The target is a Barstar domain protein from Coriobacteriales.

Target sequence: MTDVVERPRYILSAKKMSDRNKALDYMYETLPLPSDGGRNLDAIADLMGELPSCVIELRHVELLDGNGPLAEWGLQLRRMLFDTALQRDDLDLVIVR

Starting antibody Fv, numbered sequentially along each chain: VH: EVQLVESGGGLVQPGGSLRLSCAASGFTLYDNFIHWVRQAPGKGLEWIGEIYSKQDYINVHEKFKDRFTISVDKAKNSAYLQMNSLRAEDTAVYYCTREMETKTPSDALDVWGQGTLVTVSS VL: DIQLTQSPSSLSASVGDRVTITCRASESLSDVNGSLLQWYQQKPGKAPKLLIYAGSNLQSGVPSRFSGSGSGTDFTLTISSLQPEDFATYYCQQDYQLPTFGQGTKLEIK

Folding the sequences together gives this model.
């Protein structure tokens, strides 16, 4: 137990996603994604499918609700994150309040 | 120059109400997370709550939720803390403060007002 | 709520001394990219002033003699060469969950 290497943890805060470009920059800078990846949700989903085993702690997810500056894109982002985590047993998405 | 200025503090009897104001200049309060923090005399800092009015996001600590509300008037570039059912333990200097924009997940508080004193006493 | 405990509660030091203040959290505040811990300075009758954010990042306009270090549950604020204007109370603050502050460390200059 104490000898097991803990999986890397990445905090991803919706407070840092005030517009689409900032959200994309933030995700590429926060997650270990190739810096030359596509700047769209499908590209990020594909890259997240290739991440090493890890935990992503999503903070303030209620800000990705379709009503803010991101509008529907914010809701699509939230959906993409949950869908990507559901497709892998070794990538956990944890909601932190 | 970026500034926050609190006002509306004063002496109030237990059970009374008071509304504190927080006027912003040099930036748009509507587009920023604004927090309320208090400090009882000779004591440490205690977080009360936050508001991001652009998305109607308000988060008040459960300790205060039934008595304190936070709001923003966009036209006046001001935030408010409405305090009801005040008790002696609510005696404190009340600060409004702005969450710093940063690429880290941190919610650091970079701009603080001077504070306004609320005294709850018979 | 996450408890933050600062040590010492107070200390006296001379100009030029290296001063360290510690902050211990009741649970980890860190991820791969950093830590969700801030340091503030508060002088008597004044509002707090942000010194260090996210564990170790020096806020703009803060002298380089201030530094933050640590991870997980243990964090340190260091003043490498104490100046007379550093008389103040210092607070750590976490925002991994709802913000909480340490109880403060009062620094007195001899």
């Amino acid at each position: 137990m104490t000898d097991v290497v803990e999986r890397p943890r990445y905090i991803l805060s919706a407070k840092k996603m005030s517009d689409r470009n900032k959200a994309l920059d933030y995700m590429y800078e926060t997650l270990p994604l190739p810096s030359d990846g596509g700047r769209n949700l499908d590209a990020i989903a594909d890259l997240m499918g290739e991440l090493p085993s890890c935990v992503i702690e999503l903070r303030h997810v209620e800000l990705l609700d379709g009503n803010g500056p991101l509008a529907e894109w914010g809701l699509q982002l939230r959906r993409m994150l949950f869908d990507t985590a559901l497709q892998r047993d070794d990538l956990d998405l944890v909601i932190v309040r | 120059e970026v500034q926050l200025v609190e006002s509306g503090g004063g002496l109030v009897q237990p059970g009374g109400s008071l509304r504190l104001s927080c006027a912003a200049s040099g930036f748009t309060l509507y587009d920023n997370f604004i927090h309320w923090v208090r400090q009882a005399p000779g004591k440490g800092l205690e977080w009360i709550g936050e508001i991001y009015s652009k998305q109607d996001y308000i988060n008040v600590h459960e300790k205060f939720k039934d008595r304190f509300t936070i709001s923003v008037d966009k036209a006046k570039n001001s935030a408010y803390l409405q305090m009801n059912s005040l008790r002696a333990e609510d005696t404190a200097v009340y600060y409004c403060t702005r969450e710093m924009e940063t690429k880290t997940p941190s919610d650091a508080l970079d701009v603080w007002g001077q504070g306004t004193l609320v005294t709850v006493s018979s | 709520d996450i408890q933050l405990t600062q040590s010492p509660s107070s200390l006296s030091a001379s100009v030029g001394d290296r001063v360290t203040i510690t902050c211990r959290a009741s649970e980890s505040l860190s991820d791969v990219n950093g830590s969700l811990l801030q340091w503030y300075q508060q002088k008597p009758g004044k509002a707090p002033k942000l010194l260090i954010y996210a564990g170790s990042n020096l806020q703009s306009g803060v002298p380089s003699r201030f530094s933050g270090s640590g991870s997980g549950t243990d964090f340190t604020l260091t003043i490498s060469s104490l100046q007379p204007e550093d008389f103040a109370t210092y607070y750590c603050q976490q925002d991994y969950q709802l913000p909480t502050f340490g109880q403060g460390t009062k620094l007195e200059i001899k």

All structures, and all calls on whether an edit strengthens or weakens binding, are computed rather than measured.

With heavy E50L and heavy Y57I introduced, predicted affinity falls sharply. In the starting design, our first template, these CDR-H2 residues do different jobs: heavy E50 forms a salt bridge with target K15, while heavy Y57 rests against target E62 and L63. The variant cannot be placed reliably on the target. Leucine cannot pair with a lysine's charge, which is a plausible cost, but losing the aromatic ring may matter too.

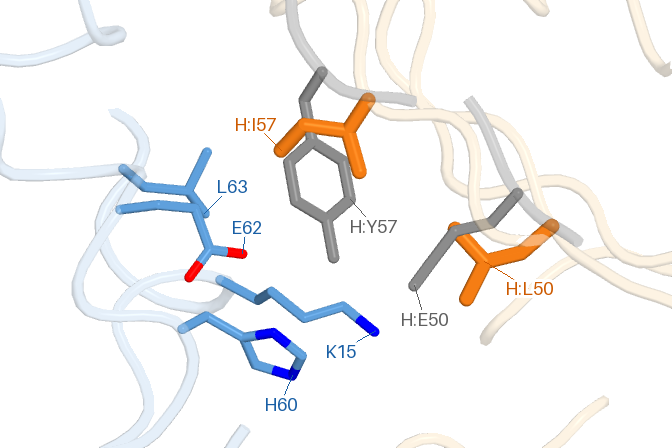
Heavy Y57I and E50L beside target K15, H60, E62 and L63, with old side chains in gray, new ones in orange and target residues in blue. In every panel, a dashed line is a polar contact in that particular model; the text goes by what most predictions agree on, which may be fewer bonds.

The variant carrying heavy F33L and heavy T104A is modelled as a much poorer binder. Heavy F33, in CDR-H1, lies against target K15 and L63, and heavy T104, in CDR-H3, makes a backbone hydrogen bond to target K16. No trustworthy complex emerges for the variant. Since alanine can still bond through its backbone, the missing phenyl ring is the likelier cause, though the edits are not tested separately.

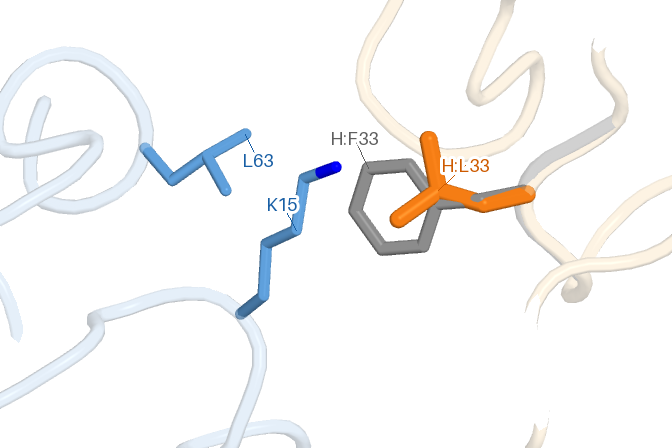
Heavy F33L near target K15 and L63, with the variant laid onto the template's pose.

For light V32A, D95G and Y96W, the prediction is a large loss of affinity. In the template, light V32 in CDR-L1 runs along target P8, R9 and Y10. In CDR-L3, light D95 makes a backbone hydrogen bond to target R59, and light Y96 hydrogen-bonds to target R9 and E57. The new arrangement is too uncertain to read, but less hydrophobic surface, a looser backbone and a missing hydroxyl could all contribute.

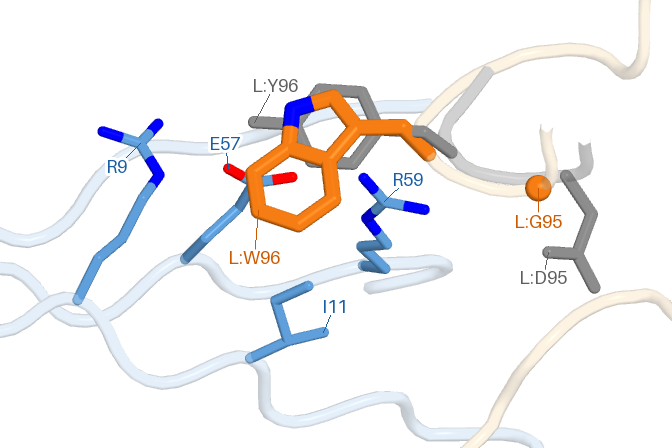
Light Y96W and D95G with target R9, I11, E57 and R59.

Heavy Y57M, heavy K103R and light Y96D together appear to impair predicted binding. The methionine keeps the old tyrosine's neighbours, and the CDR-H3 arginine extends the lysine's salt bridge with target E29 to D25. Light D96 pairs with target R9 and R59 but gives up I11 and E57. Elsewhere, hydrogen bonds to target L63, K16 and I11 disappear. The added charge pairs apparently do not repay these losses.

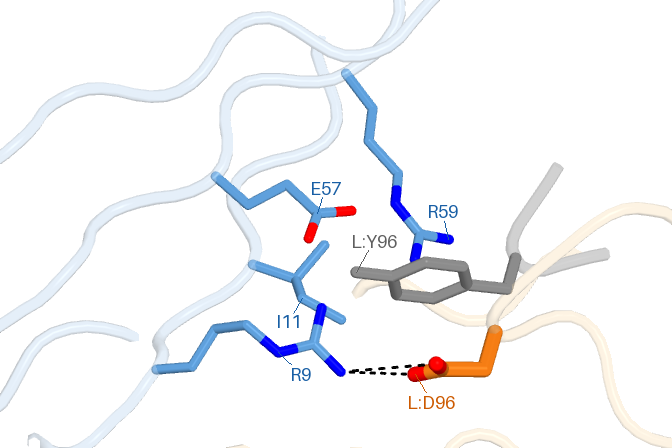
Light Y96D among target R9, I11, E57 and R59.

With heavy P105D, light N33P and light D95E in place, computed affinity drops steeply. Originally, heavy P105 in CDR-H3 touches target I11, light N33 in CDR-L1 hydrogen-bonds to the backbone of target T30, and light D95 bonds to target R59. The variant has no dependable binding geometry. A charge beside isoleucine could be costly, as could removing a proline from one loop while adding one to another.

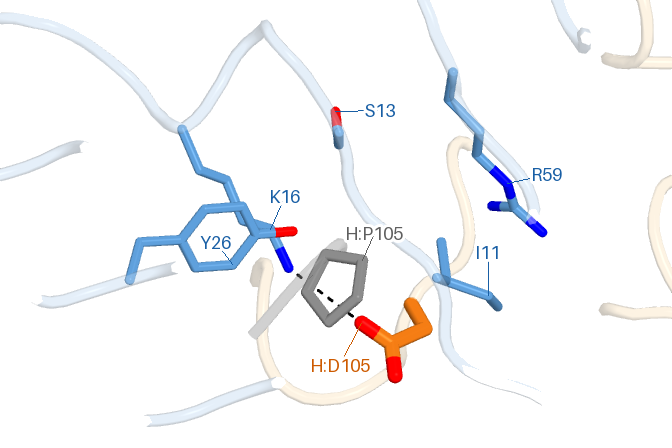
Heavy P105D with target I11, S13, K16, Y26 and R59.

The variant with heavy K103M, heavy S106D and light D31W is predicted to be an improved binder, and it becomes the template. Heavy M103 trades the salt bridge to target E29 for close contact with the helix residues D25, Y26 and E29, where a flexible nonpolar chain may suit the tyrosine ring. Heavy D106 keeps the backbone hydrogen bond to target K16. In CDR-L1, light W31 touches only target I11, whereas the aspartate also reached R9 and Y10 and bonded to the I11 backbone. No single edit can be given the credit.

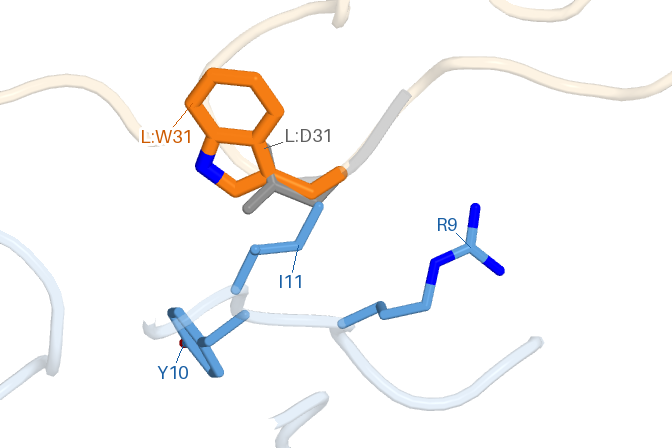
Light D31W alongside target R9, Y10 and I11.

The computed verdict on heavy F33Y and heavy E101L is strongly reduced affinity. The tyrosine stays against target K15 but loses L63, suggesting that even an added hydroxyl may shift the ring. In CDR-H3, leucine removes the salt bridge from heavy E101 to target K22 and finds no lasting partner of its own.

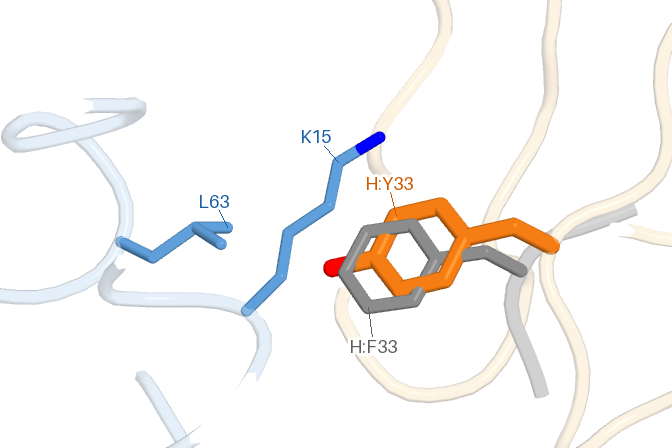
Heavy F33Y next to target K15 and L63.

Light W31D and light Y96Q are expected to weaken binding. The restored aspartate loses the tryptophan's contact with target I11 without recovering its original interactions. The glutamine retains a backbone hydrogen bond to target R59, but not the tyrosine's bond to E57 or its fit against E57 and R59. Broad aromatic side chains seem to cover these strands better than smaller polar ones.

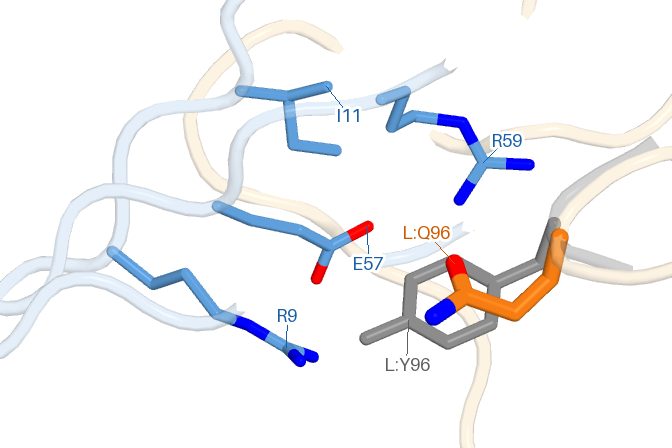
Light Y96Q with target R9, I11, E57 and R59.

With heavy E101D and light Q97D introduced, predicted affinity rises, and both edits join the template. The shorter heavy D101 preserves the salt bridge to target K22. In CDR-L3, light Q97 only grazed target R59, whereas the aspartate pairs with target R97. Heavy P105 and D107 also gain bonds to target R59, and heavy D107 to target H60. The benefit may come from the new charge pair, a better seated CDR-H3, or both.

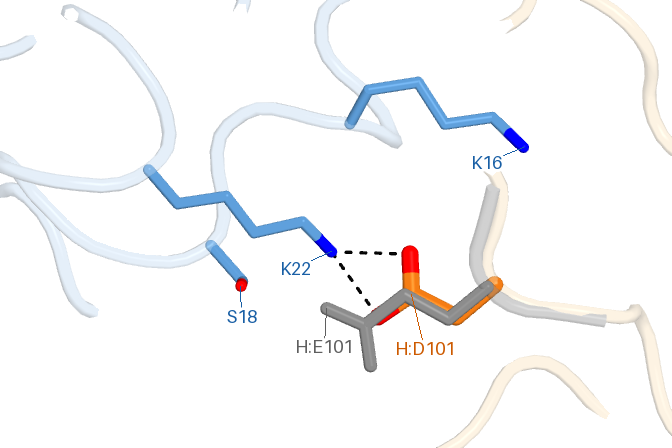
Heavy E101D near target K16, S18 and K22.

The variant combining heavy F33H and heavy H35L is modelled as a weaker binder. Histidine, smaller and more polar than phenylalanine, keeps target K15 but lets go of L63. Nearby in CDR-H1, the leucine loses the faint contact that heavy H35 had with target K15. The recently gained CDR-H3 bonds to target R59 and H60 vanish as well.

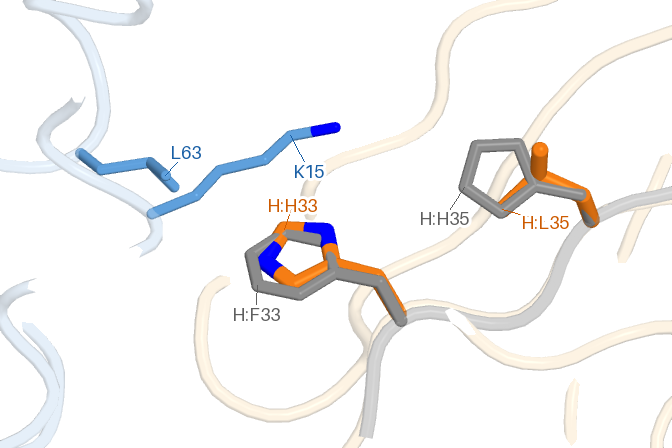
Heavy F33H and H35L with target K15 and L63.

For heavy T102N and light G34S, the prediction is enhanced affinity, so both are carried forward. Heavy N102 in CDR-H3 hydrogen-bonds to target K16 just as threonine did, and light position 34 has no stable target contact before or after. The edited residues' own contacts therefore do not explain the gain. An indirect adjustment of CDR-L1 is possible, because light W31 now touches and hydrogen-bonds to target E57, and light N33 meets target Y10.

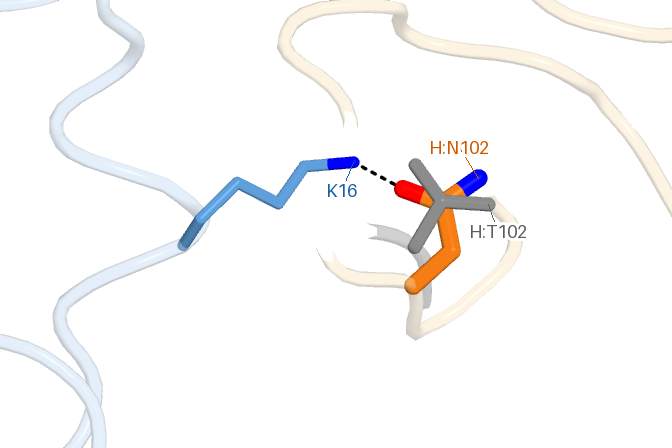
Heavy T102N beside target K16.

Light W31V and light L36Y appear to impair modelled binding severely. The template's tryptophan spans target R9, Y10, I11 and E57, while valine reaches only R9 and I11 and has no side-chain hydrogen bond donor. Further along CDR-L1, light L36 leaned on target R59, but the tyrosine lies against I11 instead. CDR-H3 loses its bonds to target R59 and H60, hinting that the two chains cooperate around this arginine.

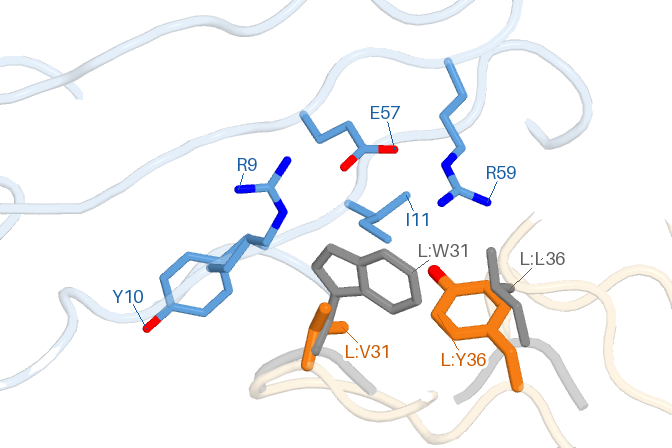
Light W31V and L36Y with target R9, Y10, I11, E57 and R59.

With heavy M103V and light L36D, computed affinity falls a long way. Valine merely brushes target Y26, probably lacking the reach that lets methionine lie against both D25 and Y26. Light D36 turns a nonpolar contact with target R59 into a salt bridge, yet its CDR-L1 neighbours lose contacts with target R9 and Y10. A new charge pair is again not enough.

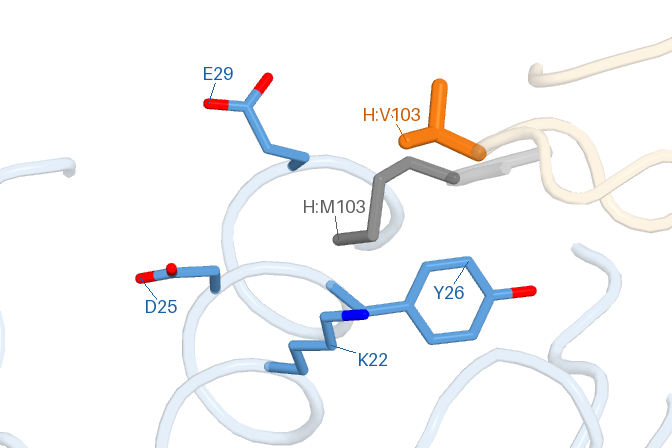
Heavy M103V facing target K22, D25, Y26 and E29.

The variant with heavy F33R and heavy Y52F is predicted to be a badly compromised binder. Heavy Y52 in CDR-H2 only skims target L63 and P69, whereas heavy F33 sits directly against target K15 and L63. The variant's position on the target is unresolved, but putting arginine beside a lysine could both repel it and sacrifice the ring's nonpolar contact.

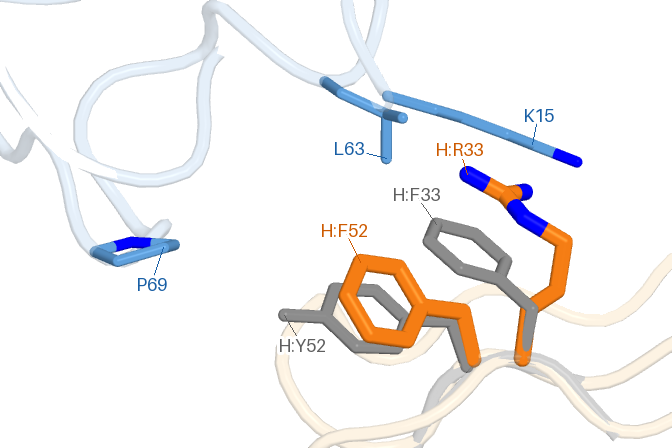
Heavy F33R and Y52F near target K15, L63 and P69, with the variant laid onto the template's pose.

The computed verdict on heavy E99A and light V32W is a major loss of affinity. The tryptophan reproduces valine's contacts with target P8, R9 and Y10, including the backbone-to-backbone hydrogen bond with R9. The CDR-H3 alanine, however, abandons the salt bridge and close fit that heavy E99 had with target K15. That looks like the main cost, although bonds to target D65 and R59 are also lost.

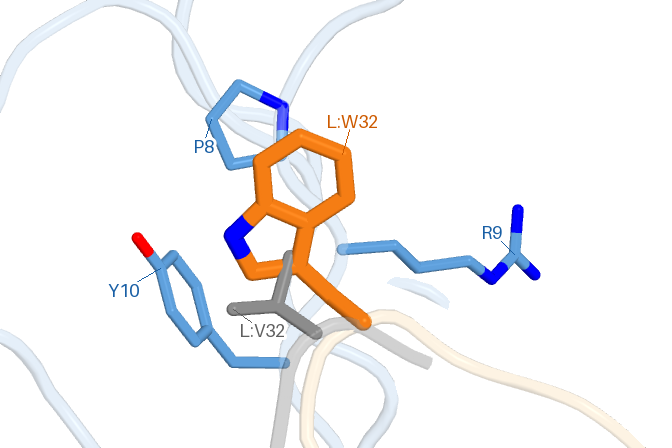
Light V32W along target P8, R9 and Y10.

Heavy Q55Y and heavy P105L are expected to weaken binding greatly. Heavy Q55 in CDR-H2 hydrogen-bonds to target D65 and the L63 backbone; tyrosine does neither and rests on G68 and P69. The leucine extends proline's contact with target I11 to S13 and Y26 but loses the backbone bond to R59. The salt bridge from heavy D101 to target K22 also breaks, so the proline may help hold CDR-H3 in shape.

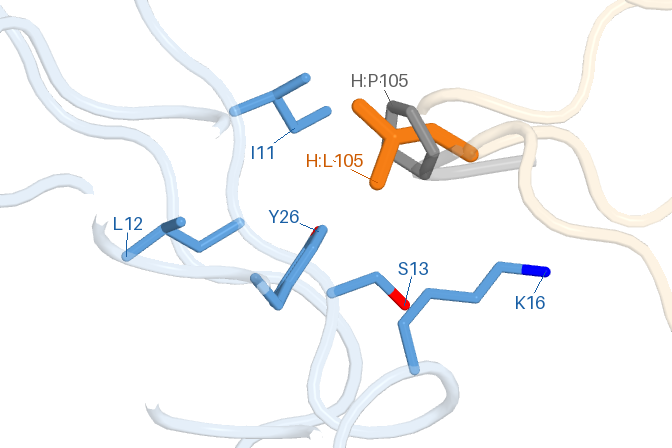
Heavy P105L with target I11, L12, S13, K16 and Y26.

With heavy E50Q, Q55K and D101W introduced, predicted affinity declines. The lysine replaces glutamine's hydrogen bonds with a salt bridge to target D65 and a bond to the N67 backbone. Meanwhile, neutral heavy Q50 hardly reaches target K15, and heavy W101 lies against target K16 and K22 with no charge to offer. Losing the salt bridges to target K15 and K22 plausibly outweighs the additions.

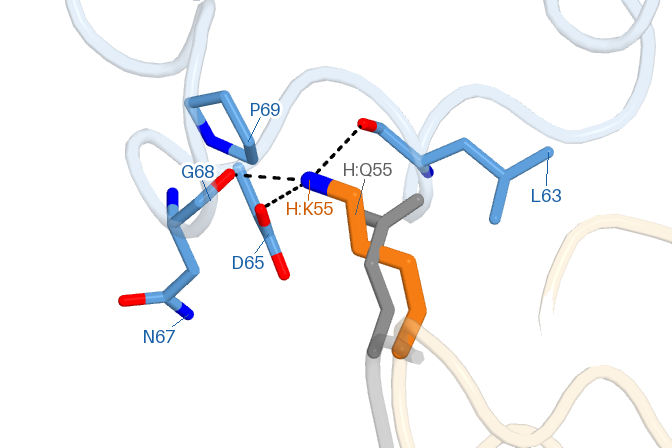
Heavy Q55K with target L63, D65, N67, G68 and P69.

The best design overall carries heavy E101D, T102N, K103M and S106D with light D31W, G34S and Q97D. It is predicted to bind far better than the starting antibody, and its interface is modelled with confidence.

Final sequence: VH: EVQLVESGGGLVQPGGSLRLSCAASGFTLYDNFIHWVRQAPGKGLEWIGEIYSKQDYINVHEKFKDRFTISVDKAKNSAYLQMNSLRAEDTAVYYCTREMDNMTPDDALDVWGQGTLVTVSS VL: DIQLTQSPSSLSASVGDRVTITCRASESLSWVNSSLLQWYQQKPGKAPKLLIYAGSNLQSGVPSRFSGSGSGTDFTLTISSLQPEDFATYYCQQDYDLPTFGQGTKLEIK

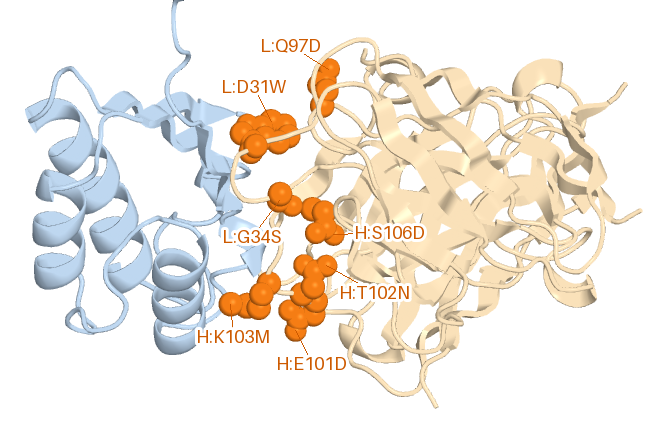
The whole final complex, with the target in pale blue, the binder in pale orange and the side chains that differ from the start as orange spheres.

For this target, the predictions favor acidic side chains around its lysines: heavy E50, E99 and D107 at target K15, and heavy D101 at target K22. Beside them, they favor phenylalanine at heavy 33 to span target K15 and L63, and glutamine at heavy 55 to hydrogen-bond with target L63 and D65. In CDR-H3, the preferred combination has a long nonpolar methionine at heavy 103 against the target helix and proline at heavy 105 against target I11.

On the light chain, the predictions favor aromatic hydrogen bond donors, W31 and Y96, over target I11 and E57, with light V32 pairing its backbone with target R9 and light L36 lying against target R59. They disfavor variants that neutralize the lysine-facing acids, replace heavy F33 or P105, or trade well-fitted side chains for shorter ones, even when a salt bridge is gained. Because every variant combines edits, these preferences are inferred from recurring patterns rather than isolated effects.